An antibody Fv against a bacterial thiol peroxidase

The starting design was an antibody Fv that sat on a largely helical face of a bacterial thiol peroxidase. All structures and changes in binding described here were predicted by computation, and none was measured.

Target sequence: MTVTFQNNPVSISGSFPKVGDRLPSFTLCGADLNDLSNEDFKGKKIVMSIFPSIDTPVCSKSVKVLQNALMTRNDTVLLCVSADLPFAMSRFCTEHAVANVTNASFFREPAFTERFGVNLNEGALRGLAARAVIVADEFGVITHSELVNEITNEPDYDRILMSL

Starting design: VH: EVQLQQSGAELVKPGSSVKISCKTSGDSFTKAVINWVKQSHGKSLEWIGNIFAKDDYTRYNQKFKGKATLTVDKSSSTAYIQLNSLTSEDSAVYYCARRADVTKESSTMAIAYWGQGTTLTVSS VL: DIVMTQSPASLSASVGDTVTITCRASEFVSNFLTWYQQKQGGSPQLLVYAASNLADAVPSRFSGSGSGTQFSLKINRLQPEDFGTYYCQHSLYPPKAFGGGTKLEIK

Folding the sequences together gives this model.
Amino acid sequence: MTVTFQNNPVSISGSFPKVGDRLPSFTLCGADLNDLSNEDFKGKKIVMSIFPSIDTPVCSKSVKVLQNALMTRNDTVLLCVSADLPFAMSRFCTEHAVANVTNASFFREPAFTERFGVNLNEGALRGLAARAVIVADEFGVITHSELVNEITNEPDYDRILMSL
Amino acid sequence: EVQLQQSGAELVKPGSSVKISCKTSGDSFTKAVINWVKQSHGKSLEWIGNIFAKDDYTRYNQKFKGKATLTVDKSSSTAYIQLNSLTSEDSAVYYCARRADVTKESSTMAIAYWGQGTTLTVSS
Amino acid sequence: DIVMTQSPASLSASVGDTVTITCRASEFVSNFLTWYQQKQGGSPQLLVYAASNLADAVPSRFSGSGSGTQFSLKINRLQPEDFGTYYCQHSLYPPKAFGGGTKLEIK
């Protein structure tokens, strides 16, 4: 399976979840260096934003757009997932006044990208995650599932917000 | 350049149905999100709903549920609105309008391109 | 549902004037606010998106501002082609309601 980076094919592995599936189990590193899992968000809707790195312009824009759209919802968690070390994700949030997100890293859980079907297999971006957004309801059932074909493109914010 | 061409004016009797078409060109239809908007004479714009051409996902303004049905035909790059059980209150100009594509760095969820409008007159 | 309240409903002004049109949302819409211009006999056209960004080819005498629930459109040095009706719309959650419009007429 392939996505593109600047219109060039990039191989991707794993099985990307579909609407109607249950959100796959995960273990990720939180900002305090403790593990985060599905249990930490039980009873909440989850907007899981997966991206190559917080340090790219598209990633930083999409985190700010989603945070701003979701900031008055107390039933929804914005979970931002990348290979970045938690220190880099925390620095970004401080520098950009982003406060209403939960940062999570797979830097010590590389199997995450395969399990979620976002693993970039080859090239300069290998080991990073593709760009994706998964929304799960309060029961852990996926209501939006978007694998962005061109990694430098933004996700469809309209569709994300309509699924909540 | 993205263009939306709507079908012509309609004069119909109360109780009937009408289907208005909106043919798009100049960009990929599979990425299109088509909004429909009503403008009554002397009144503001009303958002009717939208449809995602990729998978027919639709959302309606509750006010228009049962009145309007949105569909697409991918093979002809055409969106449709069907209006049922017409009354004089349905007389208006109806616009199709395409949202800005998410491939632009400045995606905004805003409507960027409008059709020319279709005048519907419901008269006995 | 989020209601958009636009004021004034009509406005008379002369070429060269500066005018301000306001739009208020009944609930928080962040910066997901769009302004459209509709000239007589025409379709609405995108003017400002994300509260403050000018659409392509829109003159810099137009400016949008605001966030949250309060928004403004300012037009400096009105030109003859600026007369028409202006609408705001939020795009956060359905229904994506429009304001009532502001008709800008030549004095």

Numbering runs sequentially along each chain. Antibody residues are marked HC (heavy chain) or LC (light chain), and unmarked residues belong to the target.

The heavy chain covered the target's C-terminal helix, where HC Arg99 formed salt bridges with Asp156 and Asp158, HC Asp55 paired with Arg159, and HC Phe52 and HC Tyr57 lay against Arg159 and Met162. LC Lys96 also paired with Asp158, while other light-chain residues covered the stretch from Val65 to Thr72. Each variant was made from, and compared with, the best design so far, called the parent.

Variant 1 combined HC serine 107 to valine with LC serine 30 to aspartate, LC tyrosine 93 to serine and LC lysine 96 to arginine, and was predicted to impair binding severely. No reliable pose emerged. In the parent, LC Tyr93 hydrogen-bonded to the Ala69 backbone and rested on Leu161, a reach that serine lacks, although no single mutation could be blamed.

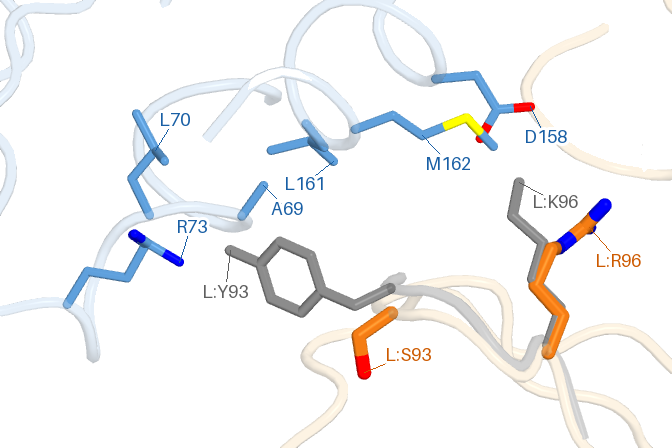
LC tyrosine 93 to serine and LC lysine 96 to arginine, overlaid on the parent's pose near Ala69, Asp158 and Leu161, with old side chains gray, new ones orange and target residues blue. Here and below, any dashes link polar atoms that lie close in one sampled model; the text follows the consensus of the predictions, so the two can differ.

Variant 2 changed HC phenylalanine 52 to tyrosine, HC tyrosine 57 to phenylalanine, LC leucine 92 to methionine and LC tyrosine 93 to histidine, and its predicted affinity was far lower. The complex could not be placed with confidence. Both heavy-chain positions kept aromatic rings, but the shorter histidine may have been unable to span Ala69 and Leu161.

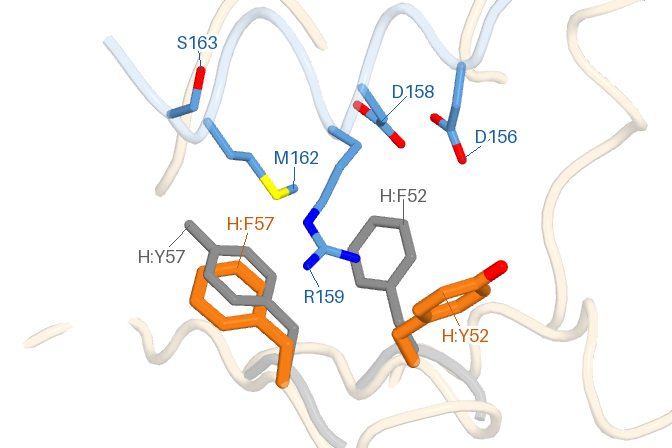
HC phenylalanine 52 to tyrosine and HC tyrosine 57 to phenylalanine, overlaid on the parent's pose near Asp156, Arg159 and Met162.

In variant 3, LC serine 30 to glutamate and LC tyrosine 93 to lysine were predicted to be highly damaging, and the pose was uncertain. Both put charges where neutral side chains had met neutral partners, Asn68 for the serine and Ala69 and Leu161 for the tyrosine, which was plausibly a poor match.

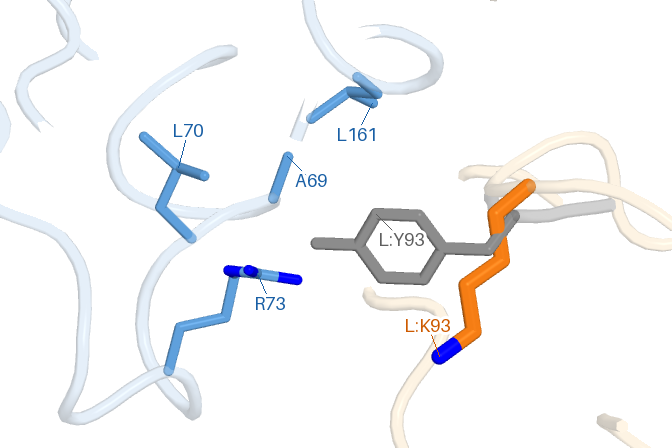
LC tyrosine 93 to lysine, overlaid on the parent's pose near Ala69, Arg73 and Leu161.

Variant 4, with HC tyrosine 57 to phenylalanine, HC glutamate 105 to proline and LC phenylalanine 28 to isoleucine, was predicted to destabilize the complex greatly. It gave no dependable pose. Proline may have disturbed the CDR-H3 backbone where it hydrogen-bonded to Lys61, and isoleucine offered less surface than the ring that had covered Met71 and Thr72.

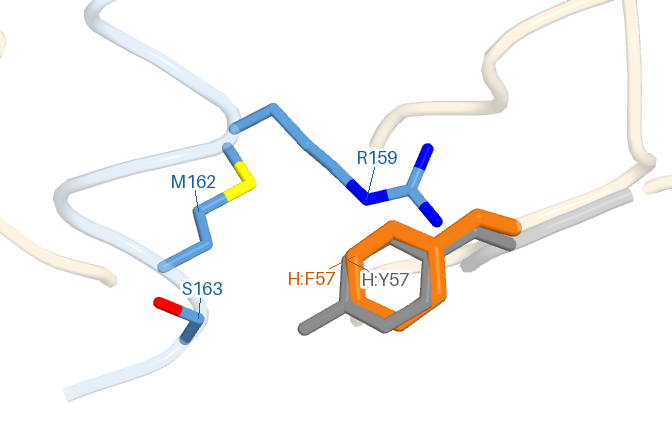
HC tyrosine 57 to phenylalanine, overlaid on the parent's pose beside Arg159 and Met162.

Variant 5 altered CDR-H3 through HC threonine 103 to proline, HC serine 106 to leucine and HC methionine 109 to phenylalanine, and predicted affinity fell steeply. Its placement was unresolved. The first two positions had only grazed the target, whereas HC Met109 fitted against Tyr157, Asp158 and Leu161, where a rigid ring might have been harder to accommodate.

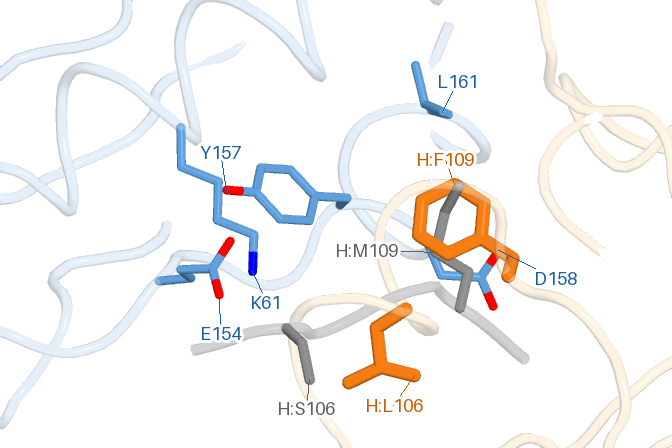
HC methionine 109 to phenylalanine and HC serine 106 to leucine, with Lys61, Glu154, Tyr157, Asp158 and Leu161.

Variant 6 paired HC tyrosine 57 to lysine with HC serine 107 to valine and was predicted to impair binding greatly. The pose shifted, with the valine meeting Asp156. The lysine hydrogen-bonded to the Met162 backbone but gave up the packing on Arg159, whose like charge may have repelled it. HC Arg59 lost its own bond to Met162, and contacts with Leu161 and Thr72 were also lost.

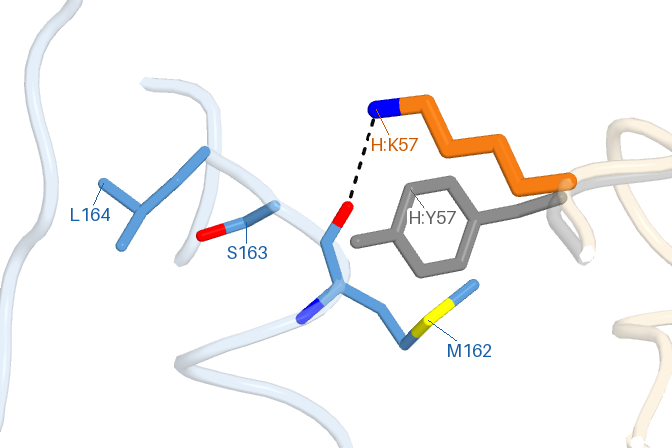
HC tyrosine 57 to lysine near Met162, Ser163 and Leu164, with the parent overlaid on the new pose.

Variant 7 carried HC asparagine 50 to proline, HC alanine 53 to proline and LC lysine 96 to arginine, and was predicted to improve binding. LC Arg96 kept the salt bridge to Asp158 and also touched Met162, as did HC Pro50 and the framework residue HC Trp47. HC Pro53 made no lasting contact. Fuller enclosure of the hydrophobic methionine probably outweighed lost packing on Asp156 and Val65. This variant became the parent.

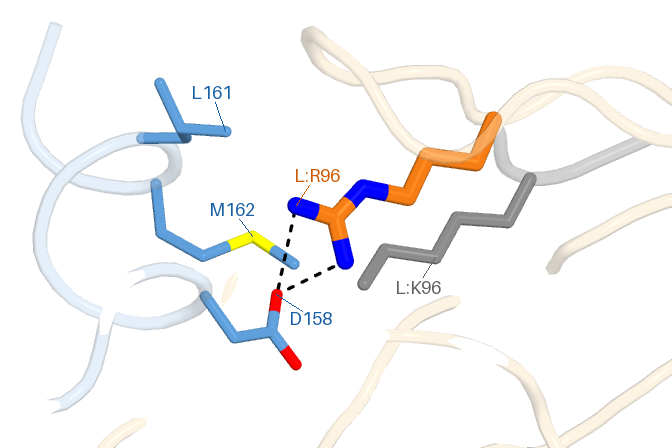
LC lysine 96 to arginine beside Asp158, Leu161 and Met162.

In variant 8, HC arginine 59 to isoleucine, HC arginine 99 to histidine, LC phenylalanine 28 to threonine and LC arginine 96 to phenylalanine were predicted to be severely damaging. No convincing pose was found. Besides shrinking side chains on Met162 and Met71, the mutations removed the arginines paired with Asp156 and Asp158, probably leaving those acids uncompensated.

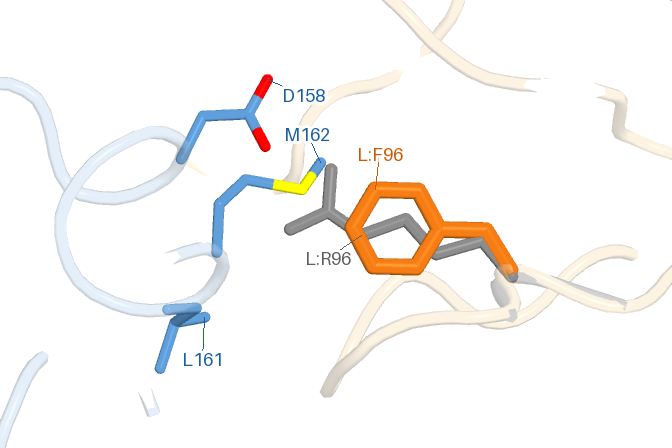
LC arginine 96 to phenylalanine, overlaid on the parent's pose near Asp158 and Met162.

Variant 9 introduced HC phenylalanine 52 to methionine, HC aspartate 55 to asparagine, HC serine 106 to arginine and LC proline 94 to methionine, and was predicted to destabilize the complex markedly. With the pose in doubt, one plausible cause was that Arg159 had lost both its acidic partner and a neighboring ring.

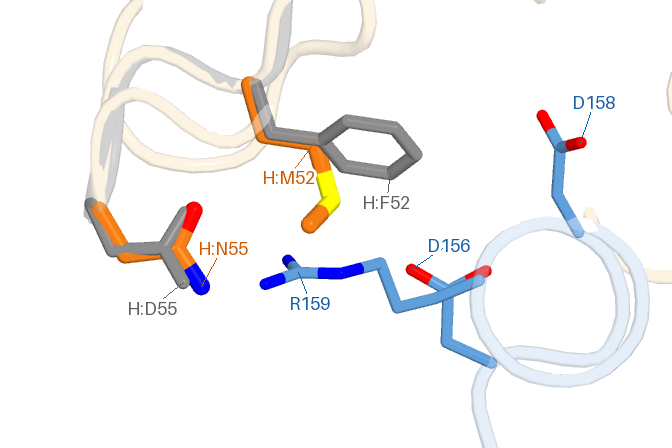
HC phenylalanine 52 to methionine and HC aspartate 55 to asparagine, overlaid on the parent's pose near Asp156 and Arg159.

For variant 10, HC aspartate 55 to leucine with LC leucine 92 to threonine, predicted affinity was much lower and no pose was trustworthy. Leucine could not maintain the salt bridge to Arg159, and threonine offered less nonpolar surface to Ala69. Either could have mattered.

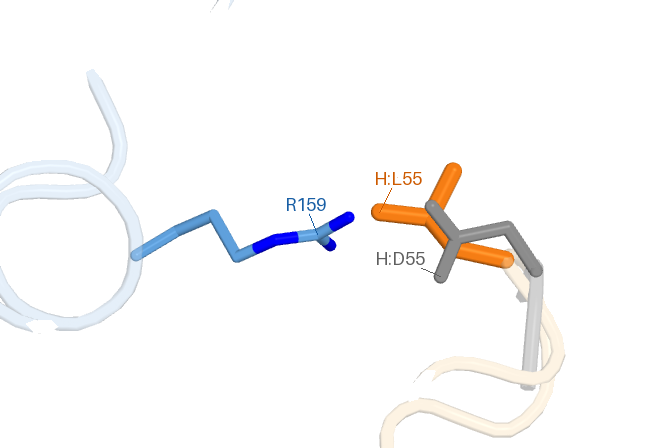
HC aspartate 55 to leucine, overlaid on the parent's pose beside Arg159.

Variant 11, HC phenylalanine 52 to tyrosine with LC proline 94 to threonine, was predicted to be advantageous. The tyrosine stayed against Arg159 and added a hydrogen bond to Asp156, a likely benefit of its hydroxyl, while the threonine largely withdrew from Met162. LC Tyr93 exchanged its Ala69 and Leu161 contacts for a hydrogen bond to Thr72, and the LC Leu92 backbone bonded to Arg73. Both mutations passed into the new parent.

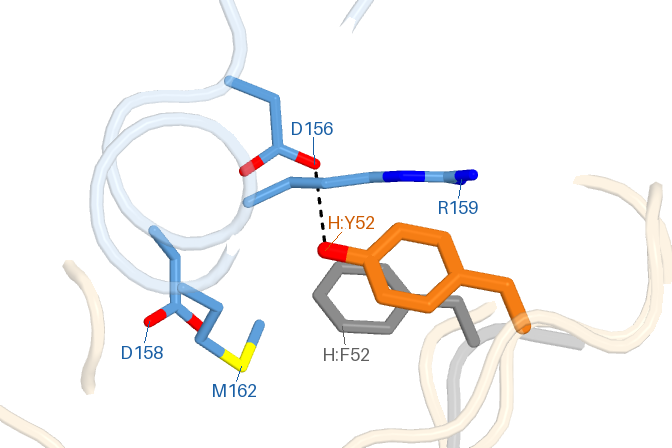
HC phenylalanine 52 to tyrosine beside Asp156, Asp158 and Arg159.

In variant 12, HC proline 50 to isoleucine and LC arginine 96 to valine were predicted to impair binding heavily. The antibody shifted, and neither new residue held a contact, so the proline's packing on Met162 and the arginine's bonds to Asp158 disappeared. HC Trp47 also left Met162, and HC Arg99 released Asp156. New packing by HC Tyr57 and LC Phe28 apparently could not compensate.

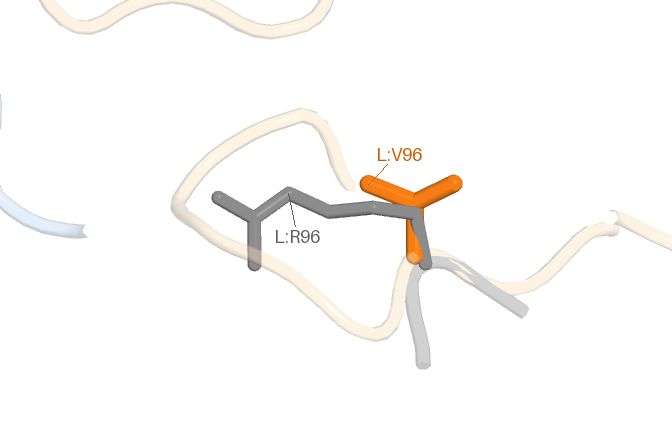
LC arginine 96 to valine, with the parent overlaid on the new pose and no target residue near enough to be drawn.

Variant 13 combined HC tyrosine 57 to leucine, HC threonine 103 to leucine, HC lysine 104 to leucine and HC serine 107 to tryptophan, and predicted affinity dropped sharply. The binding mode was unclear. It removed a ring from Arg159, put hydrophobic groups near the acidic Glu154, and may have crowded Tyr157, against which the small serine had rested.

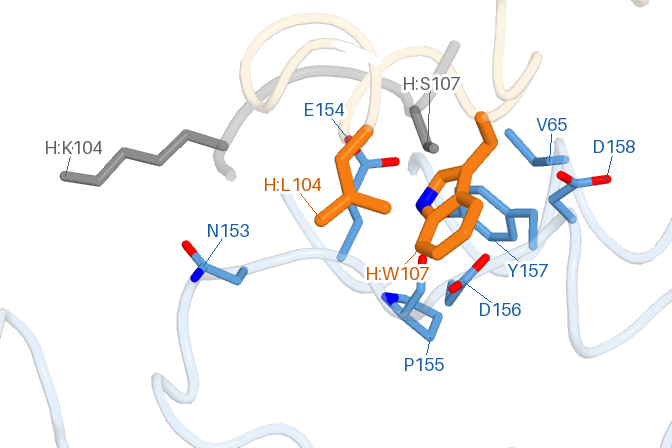
HC serine 107 to tryptophan and HC lysine 104 to leucine, overlaid on the parent's pose near Val65, Glu154 and Tyr157.

Variant 14 made HC aspartate 55 to glutamate, HC arginine 99 to valine, HC serine 106 to alanine and LC tyrosine 93 to phenylalanine, and was predicted to be very damaging. It yielded no credible pose. Glutamate preserved the charge facing Arg159, but valine could not pair with Asp156 or Asp158, and phenylalanine lacked the hydroxyl that probably bonded to Thr72.

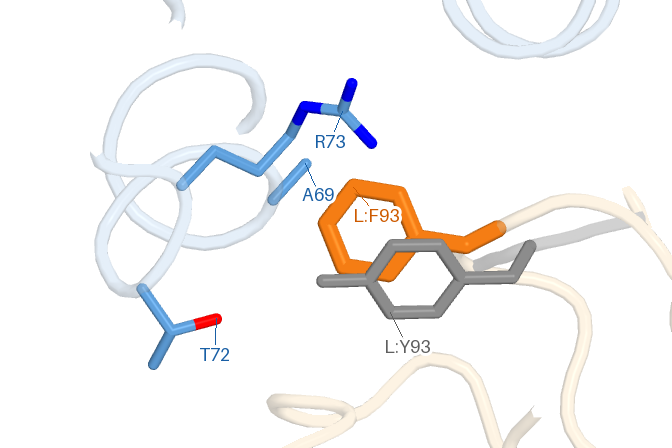
LC tyrosine 93 to phenylalanine with Ala69, Thr72 and Arg73.

Variant 15 brought together HC arginine 59 to tyrosine, HC serine 107 to valine, HC alanine 110 to proline and LC threonine 94 to proline, and was predicted to stabilize the complex. HC Tyr59 lay against Met162 without the arginine's backbone hydrogen bond, and the restored LC Pro94 packed there again. Neither HC Val107 nor HC Pro110 made substantial contact, but CDR-H3 rearranged: HC Thr108 took over from HC Met109 against Tyr157 and Asp158, and HC Ser106 bonded to Glu154. Either the packing or the loop adjustment could explain the gain, and all these mutations were kept.

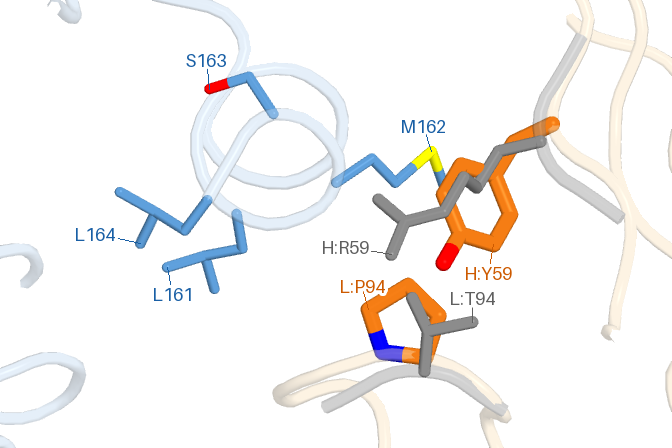
HC arginine 59 to tyrosine and LC threonine 94 to proline beside Leu161, Met162 and Ser163.

Variant 15 was the best design overall, with a confidently modelled interface and a predicted affinity far above that of the starting design.

Final design: VH: EVQLQQSGAELVKPGSSVKISCKTSGDSFTKAVINWVKQSHGKSLEWIGPIYPKDDYTYYNQKFKGKATLTVDKSSSTAYIQLNSLTSEDSAVYYCARRADVTKESVTMPIAYWGQGTTLTVSS VL: DIVMTQSPASLSASVGDTVTITCRASEFVSNFLTWYQQKQGGSPQLLVYAASNLADAVPSRFSGSGSGTQFSLKINRLQPEDFGTYYCQHSLYPPRAFGGGTKLEIK

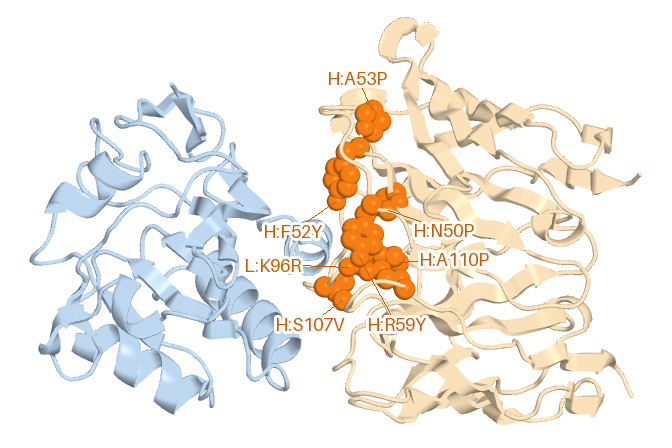
The final complex, with the target pale blue, the antibody pale orange and side chains that differ from the start as orange spheres.

Because mutations were always made in groups, the preferences at single positions remained inferences. Indeed, LC Arg96, HC Tyr52 and HC Val107 each appeared in both favored and disfavored variants.

The predictions favored a binder that matched the charges around the C-terminal helix, with arginines at HC 99 and LC 96 for Asp156 and Asp158, aspartate at HC 55 for Arg159, and tyrosines at HC 52 and HC 57 alongside. They favored enclosing Met162 with rings, namely HC Trp47, HC Pro50, HC Tyr59 and LC Pro94, and covering the stretch from Val65 to Arg73 with LC Phe28, LC Phe32, LC Leu92 and LC Tyr93. They disfavored the variants that removed the salt bridges, replaced HC Tyr57 or LC Tyr93, placed an acid at LC 30, or put bulky side chains at HC 106 or HC 107.